# Swapping side chains on a minibinder for a histidine phosphatase family protein

The target is a histidine phosphatase family protein from Bacillales.

Target sequence: MDKIFLLRHGMRLDLEDETYWRHYARRPDDTPLSANGIKQALETAEFIKDEGIKHIFASPFFRTLQTANIIAEKLDLKVNIEYGFMEQLAEIWFSAFPEIITQEEAFEIFSNINKDYKSFVMPKFPENISKVDVFERVGKTLEHVFEHYDEPVLIVGHGASVWETTRNLWEKGRATEYPPEEYNQKMCALHKFTFQDGKWELVKSTTDHLSYIDTWS

Starting binder: MRESFKAALEYILRLSESGDDEDADAARTLLRYLRYSYSPSFDEVFKKVSKPFSPDQIRKLRRFLV

Predicted starting complex, target first:
């Protein structure tokens, strides 16, 4: 494998509608995308349609599955639900292991889920606030991906999980330096890595494909 | 403060009014996601959020909930 794309999910509905989401949500920690987030996912799909992506992995949260499914429809691909790419499961974010859409529900709700894929990693709650647990589990998940997939992949995750996946790719074959300063942390920011001379190079970290850019990140 | 549920319904209405079959399918799908995400309280939230919409707009949205 010589090319990997990392994508943070699109804009969250709950951040744009604090009143109704907070009071009425079926699962408060499992927000869908806002209208802006849907546009971001559509724009991302158009931007990457010719990159030769053959496999899509997504965190099991509704917002990451929704983002991935929009792209999968455009690319005529399926989404592999992989718990190894979940957001950081720290007590500052969640009171318990978050209640999210089940795989059975996802198969019914989303059109492009790969029913034959079995998640490799199941994270535990709670995880360390320092993100060391996220770094370790996304690293194991990446090793599994590299072992079983030789074609370009897209990984759809969250703020912490995309960052720690970026670090895992960058640090392979290097001293413990962080990725370049131009790392874009915005929702639906796209990160392109290419494997060059025994190392993963971050060749793109961008929101240039997006018409809406969040002010939360 | 933004009202993203309302903004989502407005987006769904725009898709439903485009005359494009793919946009109509997208509108139905997005409304189904909102119904799922706010279940079992969807009807209560929908009623509150849709108050400023016209009767025609409300009928159009409800047609997608079948």
């Amino acid at each position: 494998m010589d090319k990997i794309f990392l994508l943070r999910h699109g804009m969250r509905l709950d951040l744009e509608d604090e009143t109704y989401w907070r009071h009425y949500a079926r699962r408060p920690d499992d927000t869908p995308l806002s209208a802006n987030g849907i546009k971001q996912a559509l724009e991302t799909a158009e931007f990457i349609k010719d990159e030769g992506i053959k496999h899509i992995f997504a965190s099991p949260f509704f917002r990451t599955l929704q983002t991935a499914n929009i792209i999968a429809e455009k690319l005529d691909l399926k989404v592999n639900i992989e718990y190894g790419f979940m957001e950081q499961l720290a007590e500052i974010w969640f009171s318990a292991f978050p209640e999210i859409i089940t795989q059975e529900e996802a198969f019914e709700i989303f059109s492009n889920i790969n029913k034959d894929y079995k998640s490799f990693v199941m994270p535990k709650f709670p995880e360390n606030i320092s993100k060391v647990d996220v770094f370790e589990r996304v690293g194991k998940t990446l090793e599994h991906v590299f072992e079983h997939y030789d074609e370009p992949v897209l990984i759809v995750g969250h703020g912490a999980s995309v960052w720690e996946t970026t670090r895992n790719l960058w640090e392979k074959g290097r001293a413990t330096e962080y990725p370049p300063e131009e790392y874009n942390q915005k929702m639906c920011a796209l990160h392109k890595f290419t494997f060059q001379d025994g190392k993963w190079e971050l060749v793109k970290s961008t929101t240039d494909h997006l018409s809406y850019i969040d002010t939360w990140s | 403060m933004r009202e993203s549920f309302k903004a989502a319904l407005e987006y769904i209405l725009r898709l439903s009014e485009s005359g494009d079959d793919e946009d109509a399918d997208a509108a139905r799908t997005l409304l189904r996601y909102l119904r799922y995400s706010y279940s079992p309280s969807f009807d209560e939230v929908f009623k509150k959020v849709s108050k400023p919409f016209s009767p025609d707009q409300i009928r159009k949205l409800r047609r997608f909930l079948v």

None of these binders has been made or tested, so every structure and binding effect is a computed prediction.

1. For Tyr11Ile/Tyr38His, the model expects binding to fall sharply. In the starting binder, our first template, Tyr38 lies against the target's aromatic Tyr20, Trp21 and Tyr24, while binder Tyr11 only grazes target Ala35, Ile38 and Leu42. The variant cannot be placed reliably. A smaller, more polar histidine may suit the aromatic patch poorly, though either swap could be responsible.

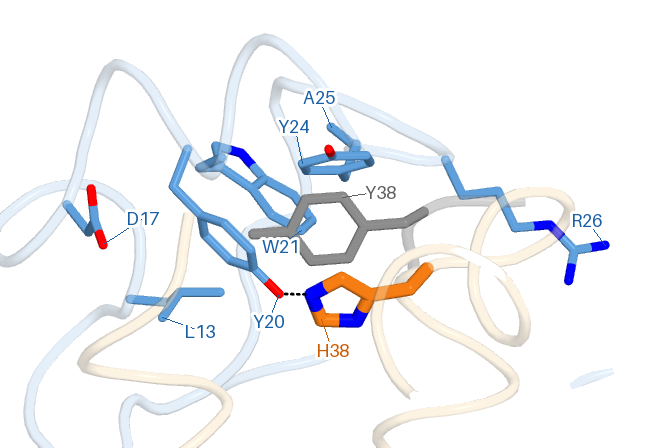
Tyr38His near target Tyr20, Trp21 and Tyr24, with the old side chain gray, the new one orange and target residues blue. Dashes in these pictures mark polar contacts in a single prediction; the text counts only contacts that most of the models share.

2. In our computational screen, Tyr11Glu/Tyr38Phe/Lys48Glu is predicted to weaken binding greatly. Binder Phe38 keeps target Trp21 and Tyr24 but trades Tyr20 for Leu13. Binder Glu48 loses lysine's hydrogen bond to target Tyr24, and Glu11 finds no lasting partner. A looser hold around target Tyr20 and Tyr24 may explain the result.

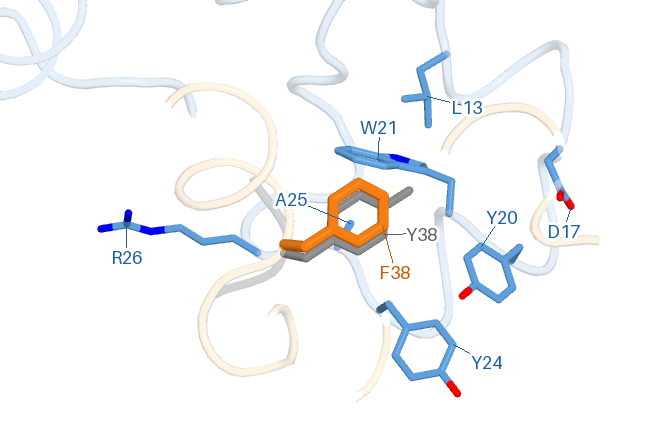
Tyr38Phe beside target Leu13, Tyr20, Trp21 and Tyr24.

3. Ser4Val is expected to yield a much looser binder. Ser4, in the binder's first helix, nestles against target Glu16 and Asp17, and with valine there the model finds no dependable binding position. A branched, nonpolar side chain probably fits this acidic spot badly.

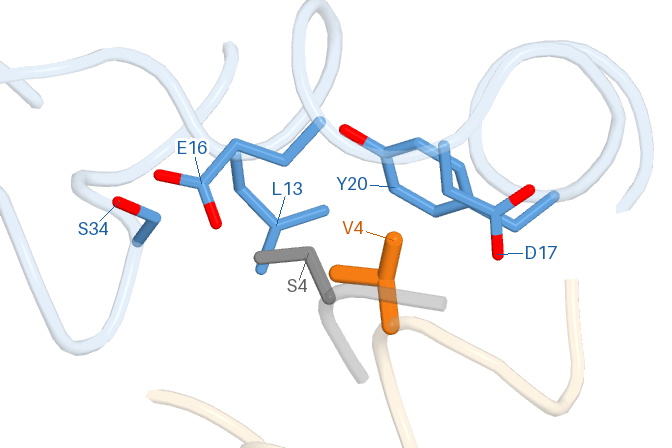
Ser4Val beside target Glu16 and Asp17.

4. The Leu30Phe/Tyr36Phe variant shows improved predicted binding and becomes the template. In the binder's second helix, Phe30 meets target Ile38 as leucine did. Binder Phe36 still rests among target Arg26, Phe62, Ile101, Glu105 and Ile109, but gives up tyrosine's hydrogen bonds to Arg27 and Glu105. Those bonds seem dispensable in this partly hydrophobic pocket, although neither swap can be credited alone.

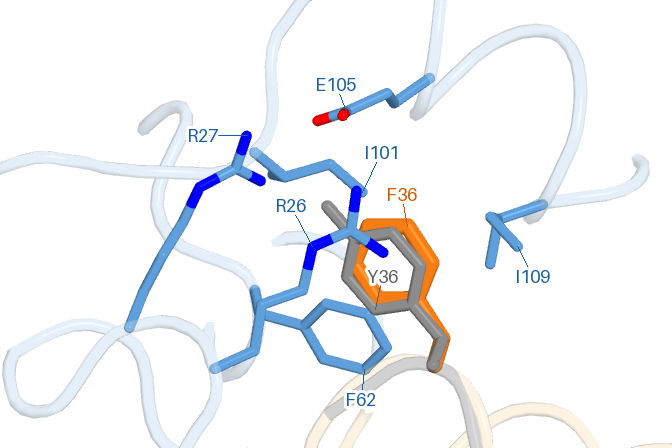
Tyr36Phe among target Arg26, Arg27, Phe62, Ile101, Glu105 and Ile109.

5. For Arg32Glu/Leu34Val, the model expects binding to drop steeply. Binder Arg32 donates a hydrogen bond to the backbone of target Ile109, which glutamate's side chain cannot do. Binder position 34 only brushes target Leu13 either way. Farther off, binder Tyr11 loses its hold on target Ala35, Ile38 and Lys39, suggesting a wider shift.

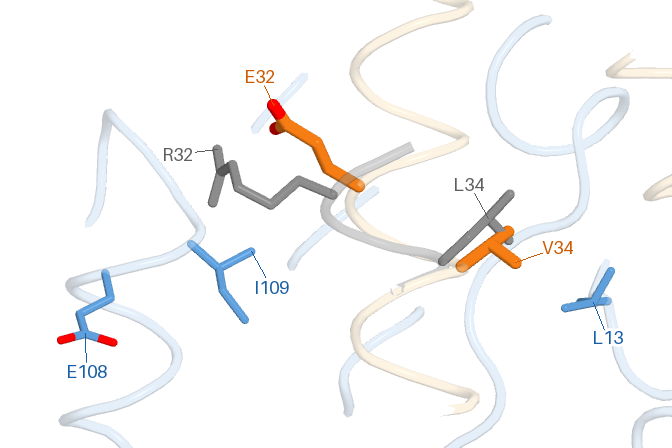
Arg32Glu/Leu34Val with target Leu13, Glu108 and Ile109.

6. Tyr11Phe is predicted to leave binding about unchanged, so the template keeps tyrosine. Either ring, projecting from the binder's first helix, lies along target Ala35, Ile38 and Lys39. The hydroxyl appears to add little on this mostly nonpolar surface.

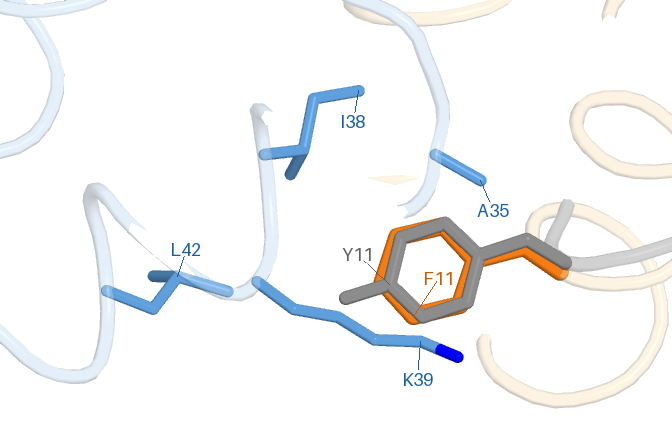
Tyr11Phe beside target Ala35, Ile38, Lys39 and Leu42.

7. Ala7Leu/Arg32Val yields a far looser binder in the model. Despite its size, binder Leu7 only skims target Ala35, as alanine did. Binder Val32 hardly reaches target Ile109 and loses arginine's hydrogen bond to its backbone. That again suggests arginine is useful here, but its removal again comes with another swap.

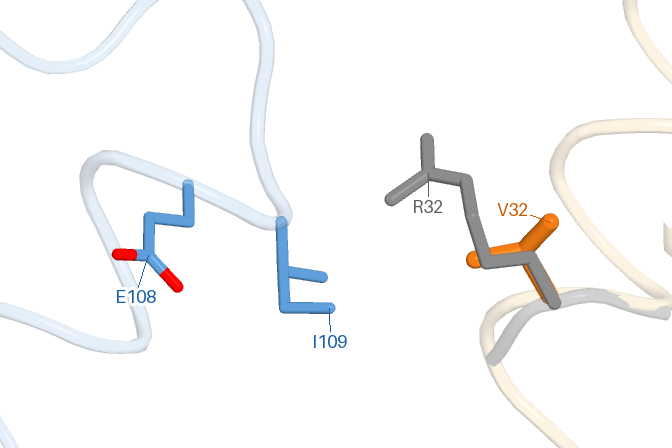
Arg32Val near target Glu108 and Ile109.

8. The Arg2Tyr/Glu3Arg/Ser4Phe variant shows greatly reduced predicted binding. In the template, binder Arg2 and Glu3 lightly touch target Glu16 and Asp17, while Ser4 tucks against both and target Leu13. No convincing complex emerges for the variant. Crowding by Phe4 would fit the Ser4Val result, though the neighboring swaps may contribute.

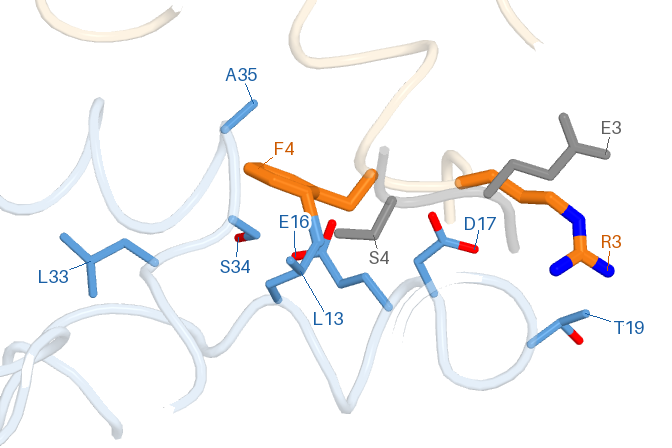
Glu3Arg/Ser4Phe near target Leu13, Glu16 and Asp17.

9. For Arg2Lys/Phe36Ile, the model expects a large fall in binding. Binder position 2 stays at the fringe, near target Glu16. Binder Ile36 retains target Ile109 but lets go of Arg26, Phe62, Ile101 and Glu105. Isoleucine is hydrophobic, yet it branches close to the backbone and may be the wrong shape to span this pocket.

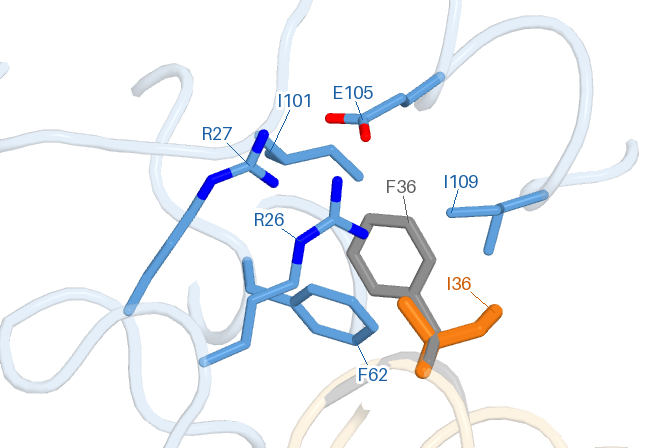
Phe36Ile among target Arg26, Phe62, Ile101, Glu105 and Ile109.

10. In the screen, Arg2Lys alone is predicted to leave binding much as it is, and it is not kept. Lysine preserves the positive charge and a glancing contact with target Glu16. This points to Phe36Ile as the likely cause of the previous variant's loss.

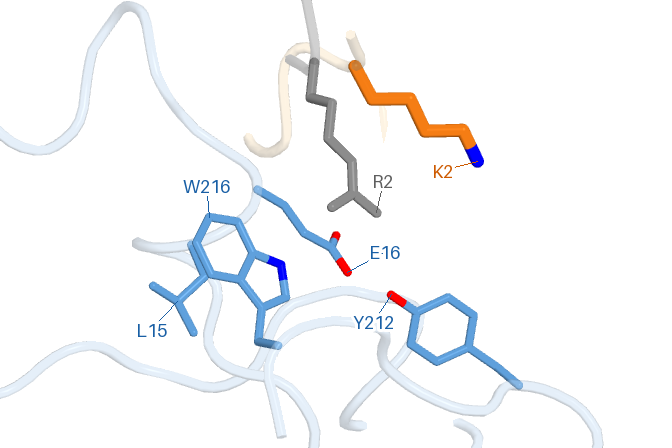
Arg2Lys with target Leu15, Glu16, Tyr212 and Trp216.

11. Arg14Phe/Phe36Gln is expected to give a much weaker binder. Removing binder Arg14 takes a positive charge away from target Lys39, but its replacement makes no stable contact. Binder Gln36 holds only target Phe62 in the pocket. Lost hydrophobic packing plausibly outweighs any relief from charge repulsion.

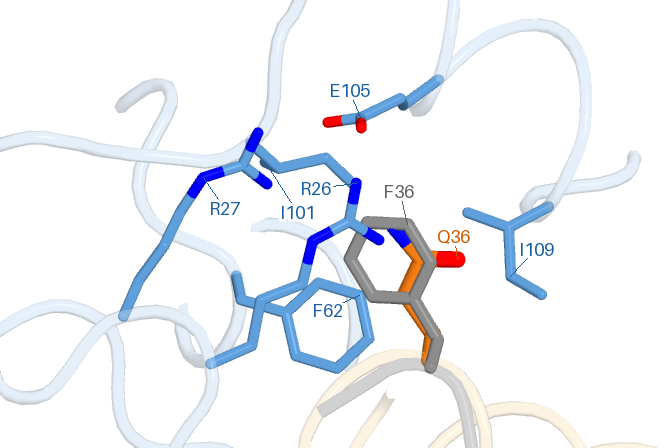
Phe36Gln among target Arg26, Phe62, Ile101, Glu105 and Ile109.

12. The Phe36Trp/Tyr38Trp variant shows sharply reduced binding in the model. Binder Trp36 keeps the pocket contacts and adds a backbone hydrogen bond to target Arg26. Binder Trp38 still meets target Leu13, Tyr20, Trp21 and Tyr24. These contacts do not explain the loss, though the larger rings may be harder to accommodate.

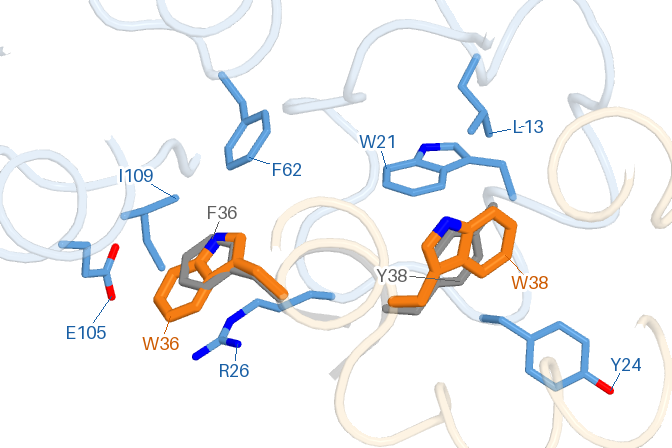
Phe36Trp/Tyr38Trp with target Trp21, Tyr24, Arg26, Phe62 and Ile109.

13. For Ala26Val, the model expects binding to rise, and the swap joins the template. Alanine at this site in the binder's second helix has no consistent partner, whereas valine reaches target Leu42. Covering more nonpolar surface is the likely benefit. Binder Ser4 also gains hydrogen bonds to target Glu16, but these appear in variant 9 too.

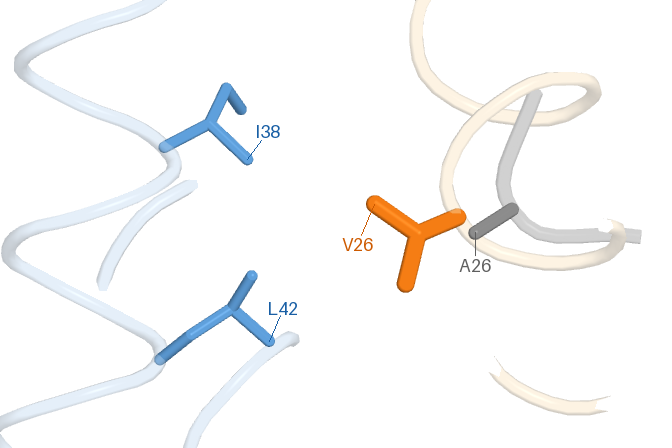
Ala26Val beside target Ile38 and Leu42.

14. Thr29Lys/Ser37Ala/Ser39Ala is predicted to strengthen binding, and all three swaps enter the template. Binder Lys29 forms a salt bridge with target Glu73, where threonine had no regular contact. Binder Ala37 keeps serine's contacts with target Trp21 and Pro32 and its backbone hydrogen bond with Arg26, and adds Phe62. Binder position 39 still just grazes target Arg26. Both the charge pair and the nonpolar contact could help.

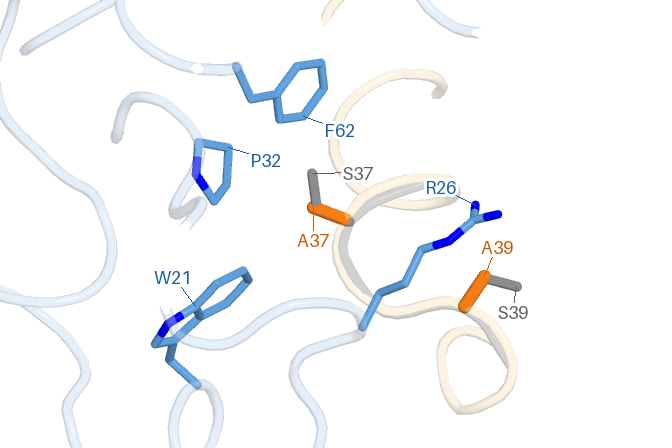
Ser37Ala/Ser39Ala near target Trp21, Arg26, Pro32 and Phe62.

15. Phe36Leu/Ser41Ala/Glu44Ile yields predicted binding roughly equal to the template's and is not carried forward. Binder Leu36 loses target Arg26 but keeps Phe62, Ile101, Glu105 and Ile109, apparently filling the pocket better than isoleucine. In the binder's third helix, Ala41 and Ile44 still lean on target Tyr24, without glutamate's hydrogen bond. Gains and losses could be canceling out.

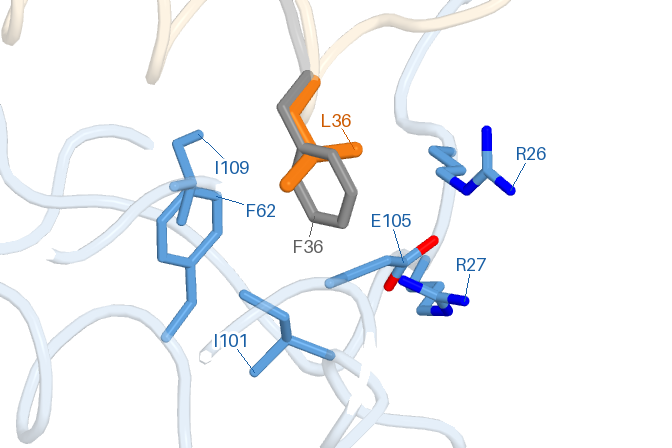
Phe36Leu among target Arg26, Phe62, Ile101, Glu105 and Ile109.

16. The Ser4Val/Asp25Glu/Phe42Glu variant shows far weaker computed binding. It cannot be positioned with confidence, so its new contacts are unknown. In the template, binder Ser4 hydrogen-bonds to target Glu16, binder Asp25 sits near the similarly charged target Glu73, and binder Phe42 has no lasting target contact. Ser4Val is the main suspect, given its earlier effect alone.

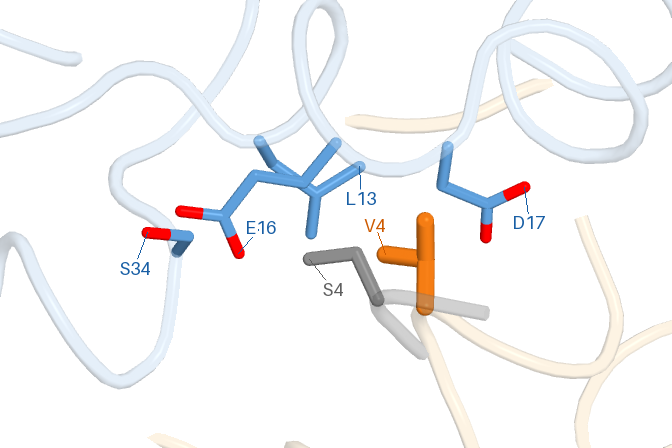
Ser4Val, with the variant laid onto the template's pose, near target Leu13, Glu16, Asp17 and Ser34.

17. For Ala39Gly, the model expects binding to hold about steady, and the template stays. This binder loop residue makes only faint contact with target Arg26 in either form, so its methyl group seems to matter little. Binder Phe36 gains a backbone hydrogen bond to that same arginine without evident benefit.

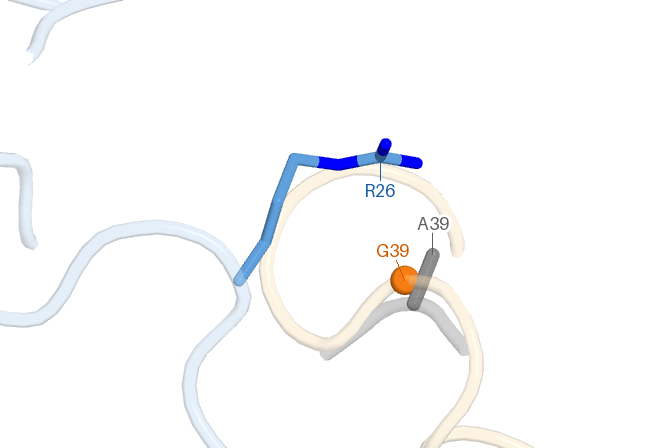
Ala39Gly beside target Arg26.

The best design is variant 14, which carries Ala26Val/Thr29Lys/Leu30Phe/Tyr36Phe/Ser37Ala/Ser39Ala. It is predicted to bind far better than the starting binder, with a confidently modeled interface.

Final binder: MRESFKAALEYILRLSESGDDEDADVARKFLRYLRFAYAPSFDEVFKKVSKPFSPDQIRKLRRFLV

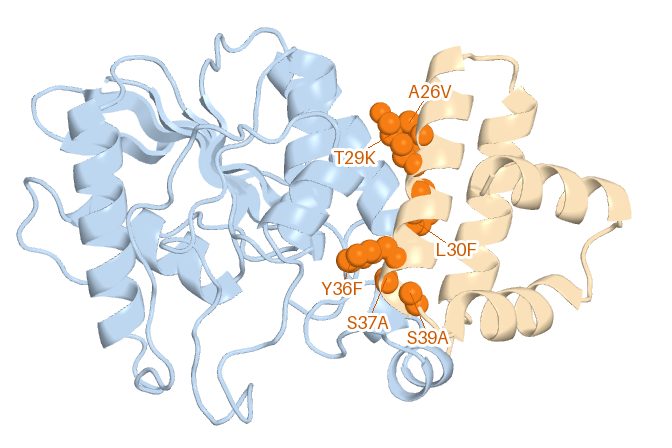
The whole final complex, with the target pale blue, the binder pale orange and side chains that differ from the start as orange spheres.

The predictions favor a binder whose second helix presents well-fitted nonpolar side chains. Val26 against target Leu42 is the only gain traced to a single swap. Binder Phe30 against target Ile38, Ala37 against target Trp21, Pro32 and Phe62, and a positive Lys29 opposite target Glu73 are favored as parts of combinations. Binder Tyr33, never varied, adds contacts with target Phe62, Gln66, Ile109 and Phe110. At binder position 36, phenylalanine is favored and leucine appears tolerated, while variants carrying isoleucine, glutamine or tryptophan fare much worse.

Around that core, the predictions favor a small, polar Ser4 beside target Glu16 and Asp17, and accept tyrosine or phenylalanine at binder position 11. Binder Tyr38 and the third helix, including Lys48, cover the target's Tyr20 and Tyr24. The clearest thing to avoid is valine at binder position 4, and probably other bulky nonpolar residues there. Replacing binder Arg32 or Tyr38 also looks risky, although neither is changed on its own.